Reshaping a minibinder against a nicotinamide-nucleotide amidohydrolase family protein

The target, a nicotinamide-nucleotide amidohydrolase family protein from Bacteroidota, has this sequence: MIDQKKLNQSAELMTSKKLTIAVAESCTSGLIQNVFSQAEDAMAFFQGGITAYNAGQKAKQLNINPIHAENCNSVSKEIAEKMALEVSKRFNSELGLAITGYAQPVPEQGIEDCFAFVSLIRSSEIMFSKRIKGDPKKKLVENQYIFIEKILDEIIKVLK

The starting design is a 90-residue minibinder: GMTPDELMDMLLKELSPKAREVLLSFVAQYAENNDSPAQAFIRVVNQVSEEGLREYLRSKGVSEKDVKIILIMYRVFQQLYGKNAKRYPN

Co-folded model of the target and the binder:
């Protein structure tokens, strides 16, 4: 399911640079945290994370202003950046990684595609912040792994 | 993280003076044992439907902009402190 070589490469880049990471998740439901725990020597770089599965929990756990987040549908580049910053502060990690988006369509909200905003922050500096695509024809868990593989690619790109 | 009082303060800062006064007067009717406005609002979300609150606010002349802001925070309080609220992922 996850490319173990990419995972271990990402982990080695973080450990070799003495960077720890914390994760704020929504649509991946803790799966990024689970994947990081499978890396060789995960305790050297992985500090933990939070799943904030609705606007209220994003507000309570990650200081996301829910009035402003609702105007952006709680799924935006800016929200992912704020989540990444706040989780790094909460866990006192060098890196904060966040994802907010849709791993499956939500037709009742007019969302017919699968996509997410992902952000990696280091000491208030954006290392990457982008929209990534899934496949609405695939199952939820398949899209979650698609998102994580793309996140690992971006981590490797910015830390190598 | 944010406390109920911090969330309520955030809501009140976004509202017009009229909407703030109407909302505070309404939640005070549900307050118990020297509740803060946030604690009273928790009682409102557990006893008053979203549509009921909307209709009340409109009847008092609260603008649609302010009604929307209040209902956003109603849903947040419902997600965090509601006993029977439905919750949807974002």
């Amino acid at each position: 399911m996850i490319d173990q070589k990419k995972l271990n490469q990402s982990a080695e880049l973080m450990t070799s640079k003495k960077l720890t990471i914390a994760v704020a998740e929504s649509c991946t439901s803790g799966l990024i945290q689970n994947v990081f725990s499978q890396a060789e020597d995960a305790m050297a770089f992985f500090q933990g994370g939070i799943t904030a599965y609705n606007a209220g929990q994003k507000a309570k756990q990650l200081n996301i202003n829910p009035i402003h987040a609702e105007n952006c549908n709680s799924v935006s580049k800016e929200i992912a950046e704020k989540m990444a910053l706040e989780v790094s502060k909460r866990f006192n990690s060098e890196l904060g990684l966040a994802i907010t988006g849709y791993a499956q369509p939500v037709p009742e909200q007019g969302i017919e595609d699968c996509f997410a905003f992902v952000s990696l922050i280091r000491s208030s500096e954006i290392m990457f912040s982008k929209r990534i695509k899934g496949d609405p024809k695939k199952k939820l868990v398949e899209n979650q792994y698609i998102f994580i593989e793309k996140i690992l690619d971006e981590i490797i790109k910015v830390l190598k | 993280g944010m406390t109920p009082d911090e969330l309520m303060d955030m809501l009140l800062k976004e509202l017009s003076p009229k909407a703030r006064e109407v909302l505070l007067s309404f939640v005070a009717q549900y307050a118990e044992n020297n509740d803060s406005p946030a604690q009273a609002f928790i009682r409102v979300v557990n006893q008053v439907s979203e549509e009921g609150l909307r209709e009340y606010l409109r009847s008092k002349g609260v603008s649609e902009k302010d009604v929307k802001i209040i209902l956003i925070m109603y849903r947040v309080f419902q997600q965090l402190y509601g006993k029977n609220a439905k919750r949807y992922p974002n």

The site is a mostly helical stretch of the target from Asn54 to Asn71, with Arg90 nearby. Nonpolar Pro66 and Ile67 lie among polar residues such as Lys60, His68 and Glu70. The binder faces them with its opening loop and helices 1 and 5.

All structures here are modelled, and every verdict on binding comes from a computed score rather than an experiment. Each mutant is made from, and compared with, the incumbent, the best design so far. Swapped residues always belong to the binder, and the partners they touch to the target.

The first mutant swaps methionine 2 to leucine and leucine 80 to isoleucine. Met2, in the opening loop, touches Ala59 and Asn63 and shares a backbone hydrogen bond with Lys60; Leu80, in helix 5, covers Gly56, Gln57 and Lys60. The mutant scores level with the incumbent, which stays. Leu2 adds a backbone bond to Asn63, while Ile80 loses Gln57.

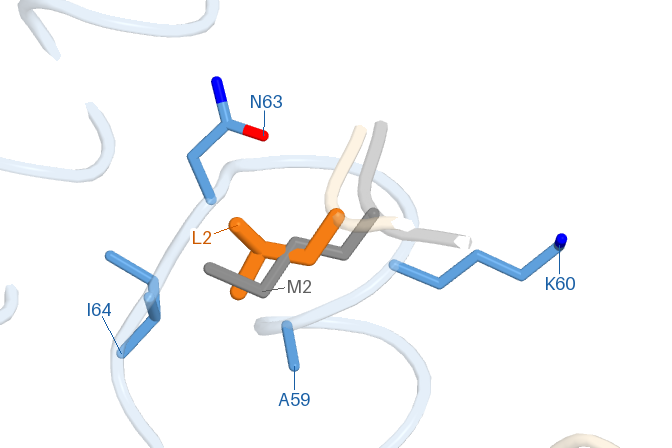
Methionine 2 (gray) to leucine (orange), with target Ala59, Lys60, Asn63 and Ile64 in blue. Only one of the repeated predictions is pictured each time, with dashes for its possible hydrogen bonds; the text follows the consensus of the predictions, so the two can differ.

Alanine 85 to proline alters a loop residue with no lasting target contact. The score hardly moves. Proline finds no partner either, which probably explains the tie.

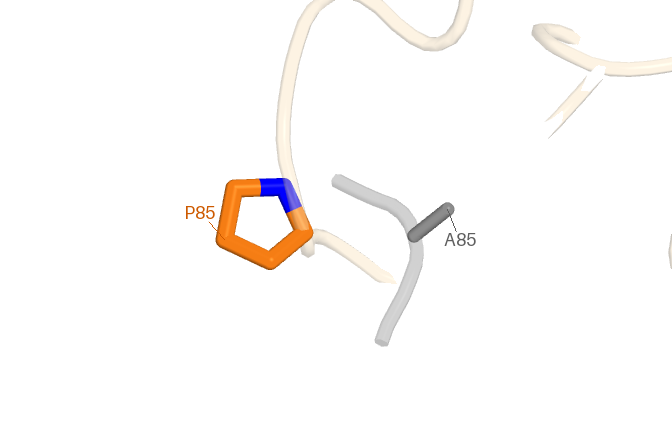
Alanine 85 to proline, old binder overlaid on the new pose, with no target residue close enough to draw.

Next come glutamate 14 to isoleucine and glutamine 79 to leucine. Glu14, in helix 1, touches Ile67 and hydrogen-bonds to His68; Gln79, in helix 5, touches Asn54 and bonds to the Gly56 backbone. The pair is expected to hurt greatly, and the binder cannot be reliably placed. Both swaps remove hydrogen-bonding groups, so either could be responsible.

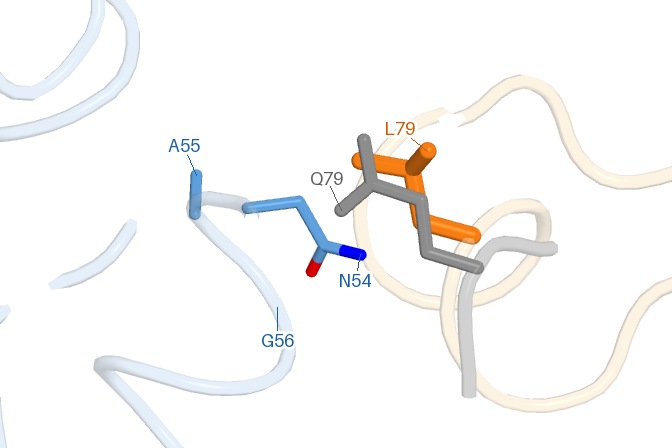
Glutamine 79 to leucine, beside target Asn54, Ala55 and Gly56.

Glutamate 14 to methionine changes the partner of Ile67 and His68, while proline 89 to tryptophan changes a loop residue off the interface. This mutant scores below the incumbent. Met14 keeps Ile67, Trp89 gains nothing, and binder Val76 leaves Gly56. Losing the His68 bond is a plausible cause, though the swaps are not separated.

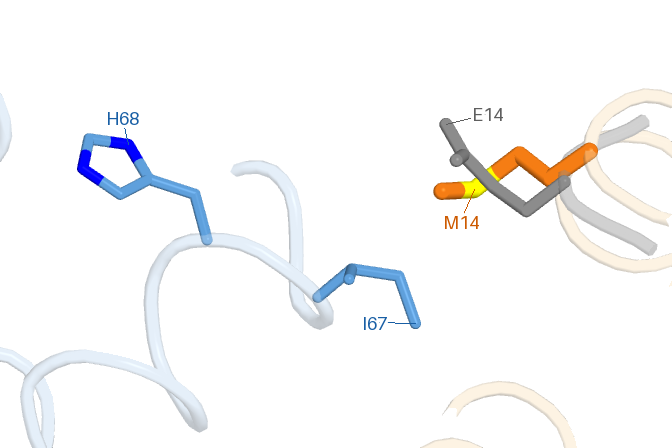
Glutamate 14 to methionine, beside target Ile67 and His68.

Methionine 2 to phenylalanine puts a ring where Met2 meets Ala59, Lys60 and Asn63. It is expected to make little difference. Phe2 keeps the packing and bonds to the Ala59 backbone, while binder Gly1 takes over the Lys60 bond, suggesting an adaptable loop.

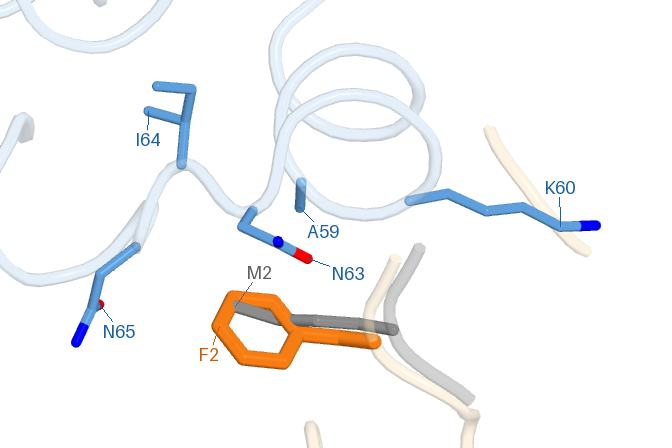
Methionine 2 to phenylalanine, near target Ala59, Lys60 and Asn63.

Methionine 2 to tryptophan and glutamine 79 to tyrosine enlarge the residues bonded to Lys60 and Gly56, respectively. The result is far inferior by the score. No dependable bound arrangement emerges, and either bulky ring might be the obstacle.

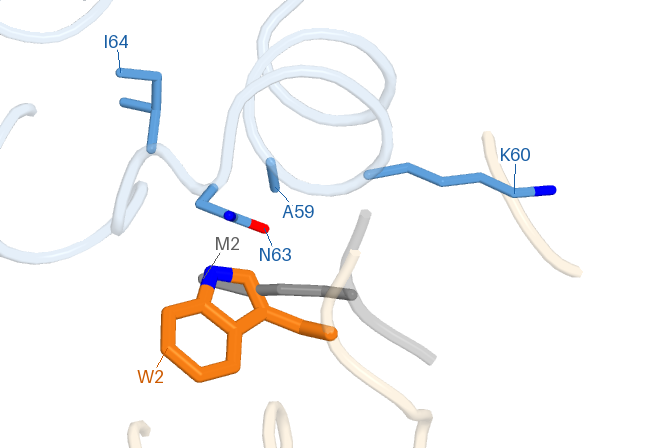
Methionine 2 to tryptophan, near target Ala59, Lys60 and Asn63.

Isoleucine 69 to asparagine makes a helix 5 neighbor of target Ile67 polar. It scores about even and is not kept. Asn69 still touches Ile67; binder Leu11 now reaches Ile67 and binder Lys68 bonds to Asn71, without evident benefit.

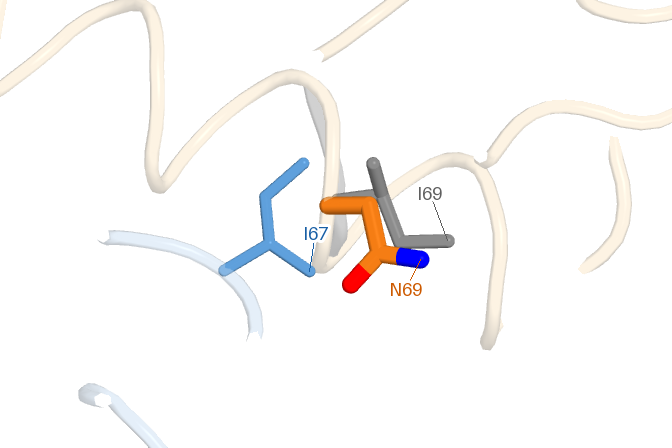
Isoleucine 69 to asparagine, beside target Ile67.

Glutamine 79 to tyrosine now appears alone, replacing the partner of Asn54 and Gly56. It scores far below the incumbent. Tyr79 holds no stable contact, probably because a rigid ring cannot reach the backbone as glutamine's flexible amide does. This swap could account for the earlier result with Trp2.

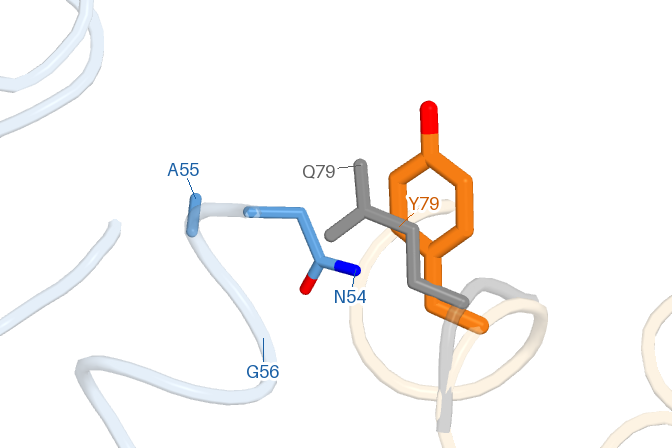
Glutamine 79 to tyrosine, beside target Asn54, Ala55 and Gly56.

Glycine 1 to aspartate accompanies methionine 73 to phenylalanine. Gly1 only grazes Lys60, Gln61, Asn63 and Arg90; Met73, in helix 5, rests on Pro66 and Ile67. The score is essentially unchanged. Phe73 keeps both partners, and salt bridges join Asp1 to target Lys60 and binder Arg75 to target Glu70. Binder Glu14 loses its His68 bond, perhaps offsetting these gains.

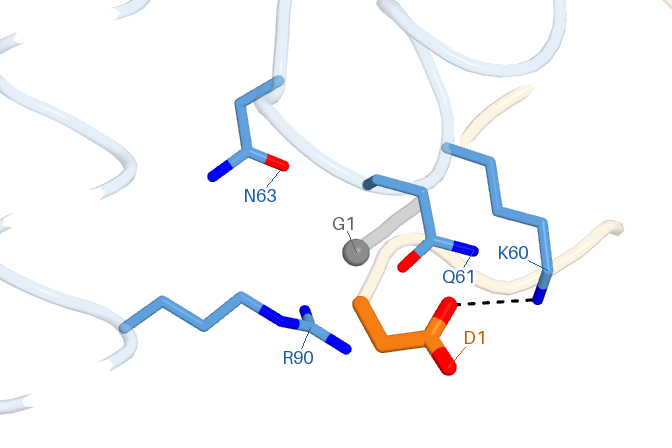
Glycine 1 to aspartate, near target Lys60, Gln61, Asn63 and Arg90.

Methionine 2 to leucine is now combined with isoleucine 69 to asparagine, revisiting the contacts around Lys60 and Ile67. The mutant scores above the incumbent and replaces it. Leu2 gains backbone hydrogen bonding to Lys60, and Asn69 retains Ile67. In helix 1, binder Leu11 meets Pro66 and Ile67, and binder Glu14 bonds to Asn65. Neither swap helped in its earlier setting, so together they may seat the binder differently.

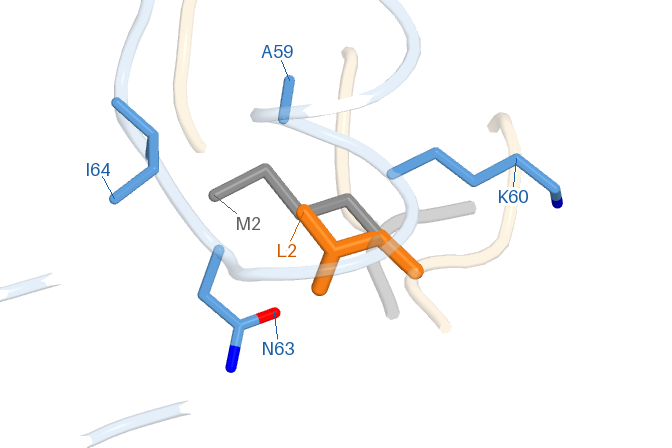
Methionine 2 to leucine, near target Ala59, Lys60 and Asn63.

Asparagine 69 to arginine and isoleucine 72 to tyrosine follow. Both old residues touch Ile67 from helix 5, and Ile72 also meets Pro66 and Glu70. The pair is expected to hurt badly. Arg69 forms a salt bridge with Glu70 and Tyr72 bonds to the Pro66 backbone, but Tyr72 leaves Ile67 and binder Leu2 loses its Lys60 bonds. The added bulk may disturb the fit.

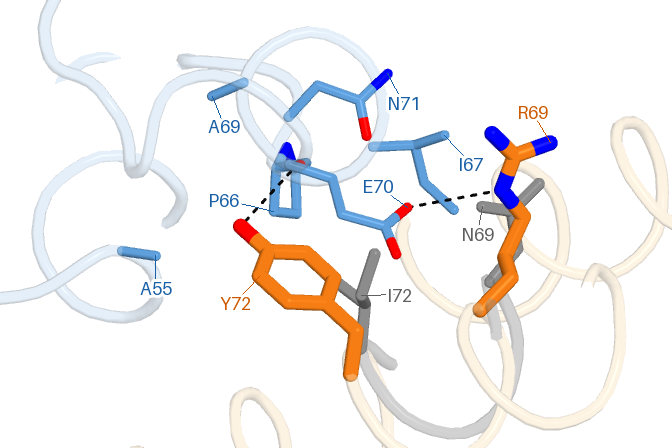
Isoleucine 72 to tyrosine and asparagine 69 to arginine, around target Pro66, Ile67 and Glu70.

Lysine 68 to glutamate reverses a helix 5 charge lying against target Glu70. This mutant is far inferior by the score. Glu68 has no consistent partner, and binder Glu14 loses its Asn65 bond. Repulsion from Glu70 is the likely reason.

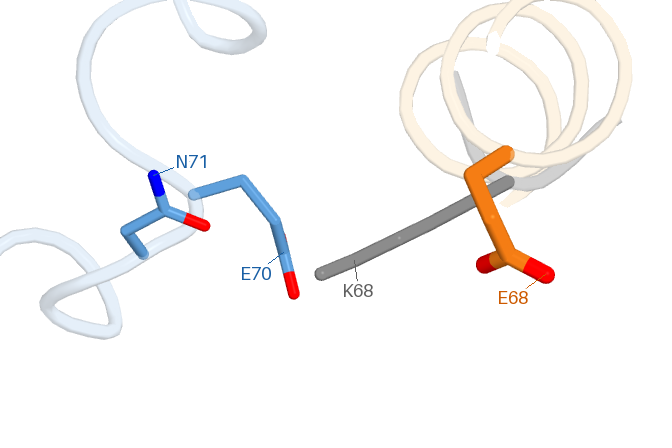
Lysine 68 to glutamate, near target Glu70 and Asn71.

Glutamate 14 to tyrosine replaces a residue that now touches Ile67 and bonds to Asn65 and His68. It scores far below the incumbent. Tyr14 keeps Asn65 and Ile67 but loses His68, and binder Leu2 loses its Lys60 bonds. As with methionine, nonpolar contact seems a poor substitute for a carboxylate facing the histidine.

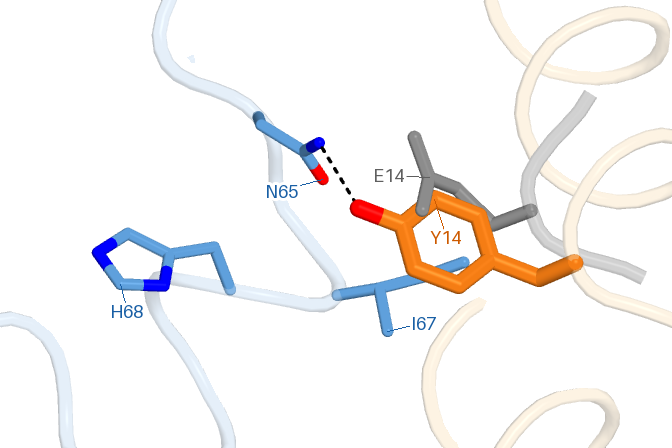
Glutamate 14 to tyrosine, beside target Asn65, Ile67 and His68.

Valine 76 to alanine trims a helix 5 residue touching Gly56 and Pro66. The mutant is superior by the score and becomes the incumbent. Ala76 keeps only Pro66, while binder Leu7 gains Ala59 and binder Met73 regains Pro66, a contact the previous incumbent lacks. The smaller side chain may let the helices settle closer, although binder Leu11 loses its contacts and Glu14 its Asn65 bond.

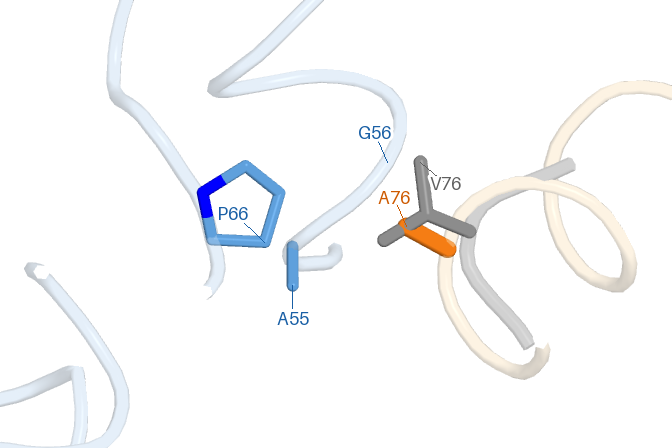
Valine 76 to alanine, near target Ala55, Gly56 and Pro66.

Asparagine 69 to aspartate and glutamine 78 to glutamate add acids to helix 5, where Asn69 touches Ile67 and Gln78 has no regular partner. The pair is expected to hurt. Asp69 keeps Ile67 and adds a bond to Asn71, while Glu78 stays unengaged, so the contacts do not explain the decline.

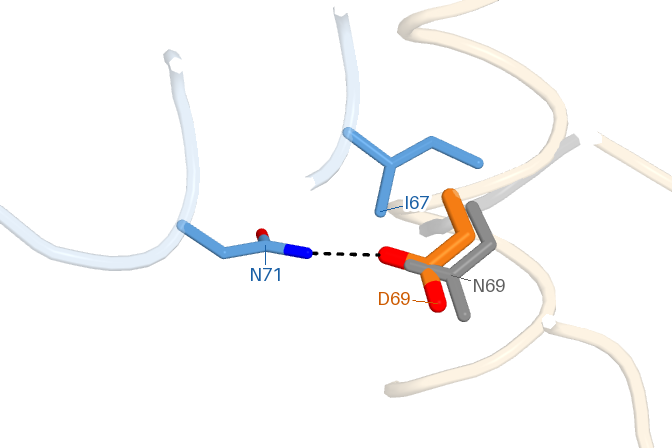
Asparagine 69 to aspartate, beside target Ile67 and Asn71.

Methionine 73 to arginine and alanine 76 to methionine change residues that both rest on Pro66. The mutant scores far below the incumbent, and its placement is uncertain. Charge against the proline ring, crowding at binder position 76, or both could be responsible.

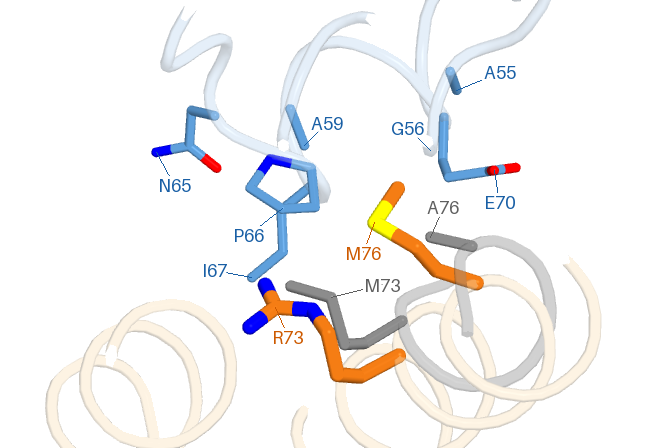
Alanine 76 to methionine and methionine 73 to arginine, around target Gly56, Pro66 and Ile67.

Methionine 73 to leucine keeps this neighbor of Pro66 nonpolar. The swap is expected to hurt severely. Leu73 only brushes Pro66, the binder shifts, and its Leu2 trades the Lys60 bonds for Ala59 and Asn63. Shorter, branched leucine probably lacks the reach that methionine has and phenylalanine showed earlier.

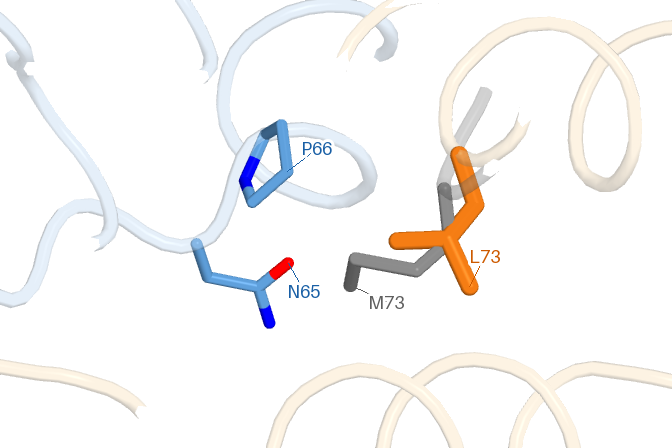
Methionine 73 to leucine, beside target Asn65 and Pro66.

Leucine 2 to methionine and asparagine 69 to isoleucine restore starting residues where Leu2 meets Lys60 and Asn63 and Asn69 meets Ile67. The result is far inferior by the score. Those partners remain, but Met2 lacks the extra backbone bonding to Lys60, and binder Met10 loses Asn63. These modest changes only partly explain the drop, and neither swap can be singled out.

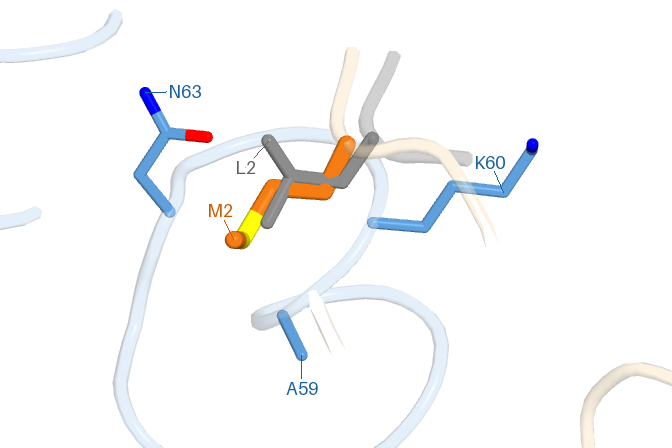
Leucine 2 to methionine, near target Ala59, Lys60 and Asn63.

The best design carries methionine 2 to leucine, isoleucine 69 to asparagine and valine 76 to alanine. It scores far above the start, with a confidently predicted interface.

Its sequence is: GLTPDELMDMLLKELSPKAREVLLSFVAQYAENNDSPAQAFIRVVNQVSEEGLREYLRSKGVSEKDVKNILIMYRAFQQLYGKNAKRYPN

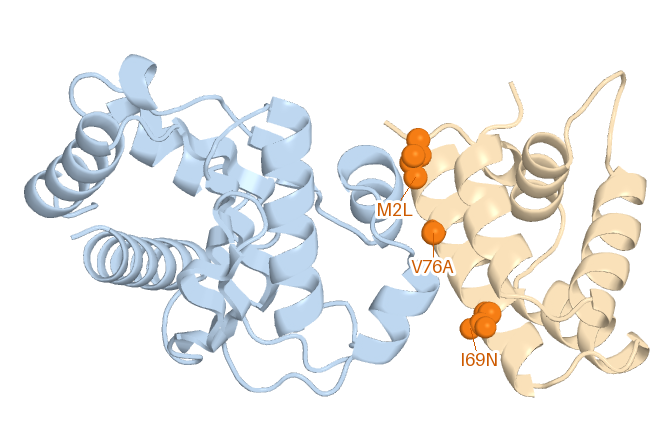
The final complex, with the target pale blue, the binder pale orange and side chains that differ from the start as orange spheres.

The predictions favor a closely fitted nonpolar center over target Pro66 and Ile67, built from binder Ile72, a side chain with methionine's reach at 73 and a small alanine at 76. Around it they favor specific polar partners: Gln79 for the target backbone at Ala55 and Gly56, Glu14 for His68, and lysine rather than an acid at binder position 68, near target Glu70. Binder Leu2, whose backbone holds Lys60, is favored together with Asn69, and an aliphatic residue at 80 covers Gly56 and Lys60.

The predictions disfavor tyrosine at binder positions 14 and 79, leucine at 73, and the paired enlargements tried along helix 5. An added salt bridge or hydrogen bond is not in itself enough to improve predicted binding at this site.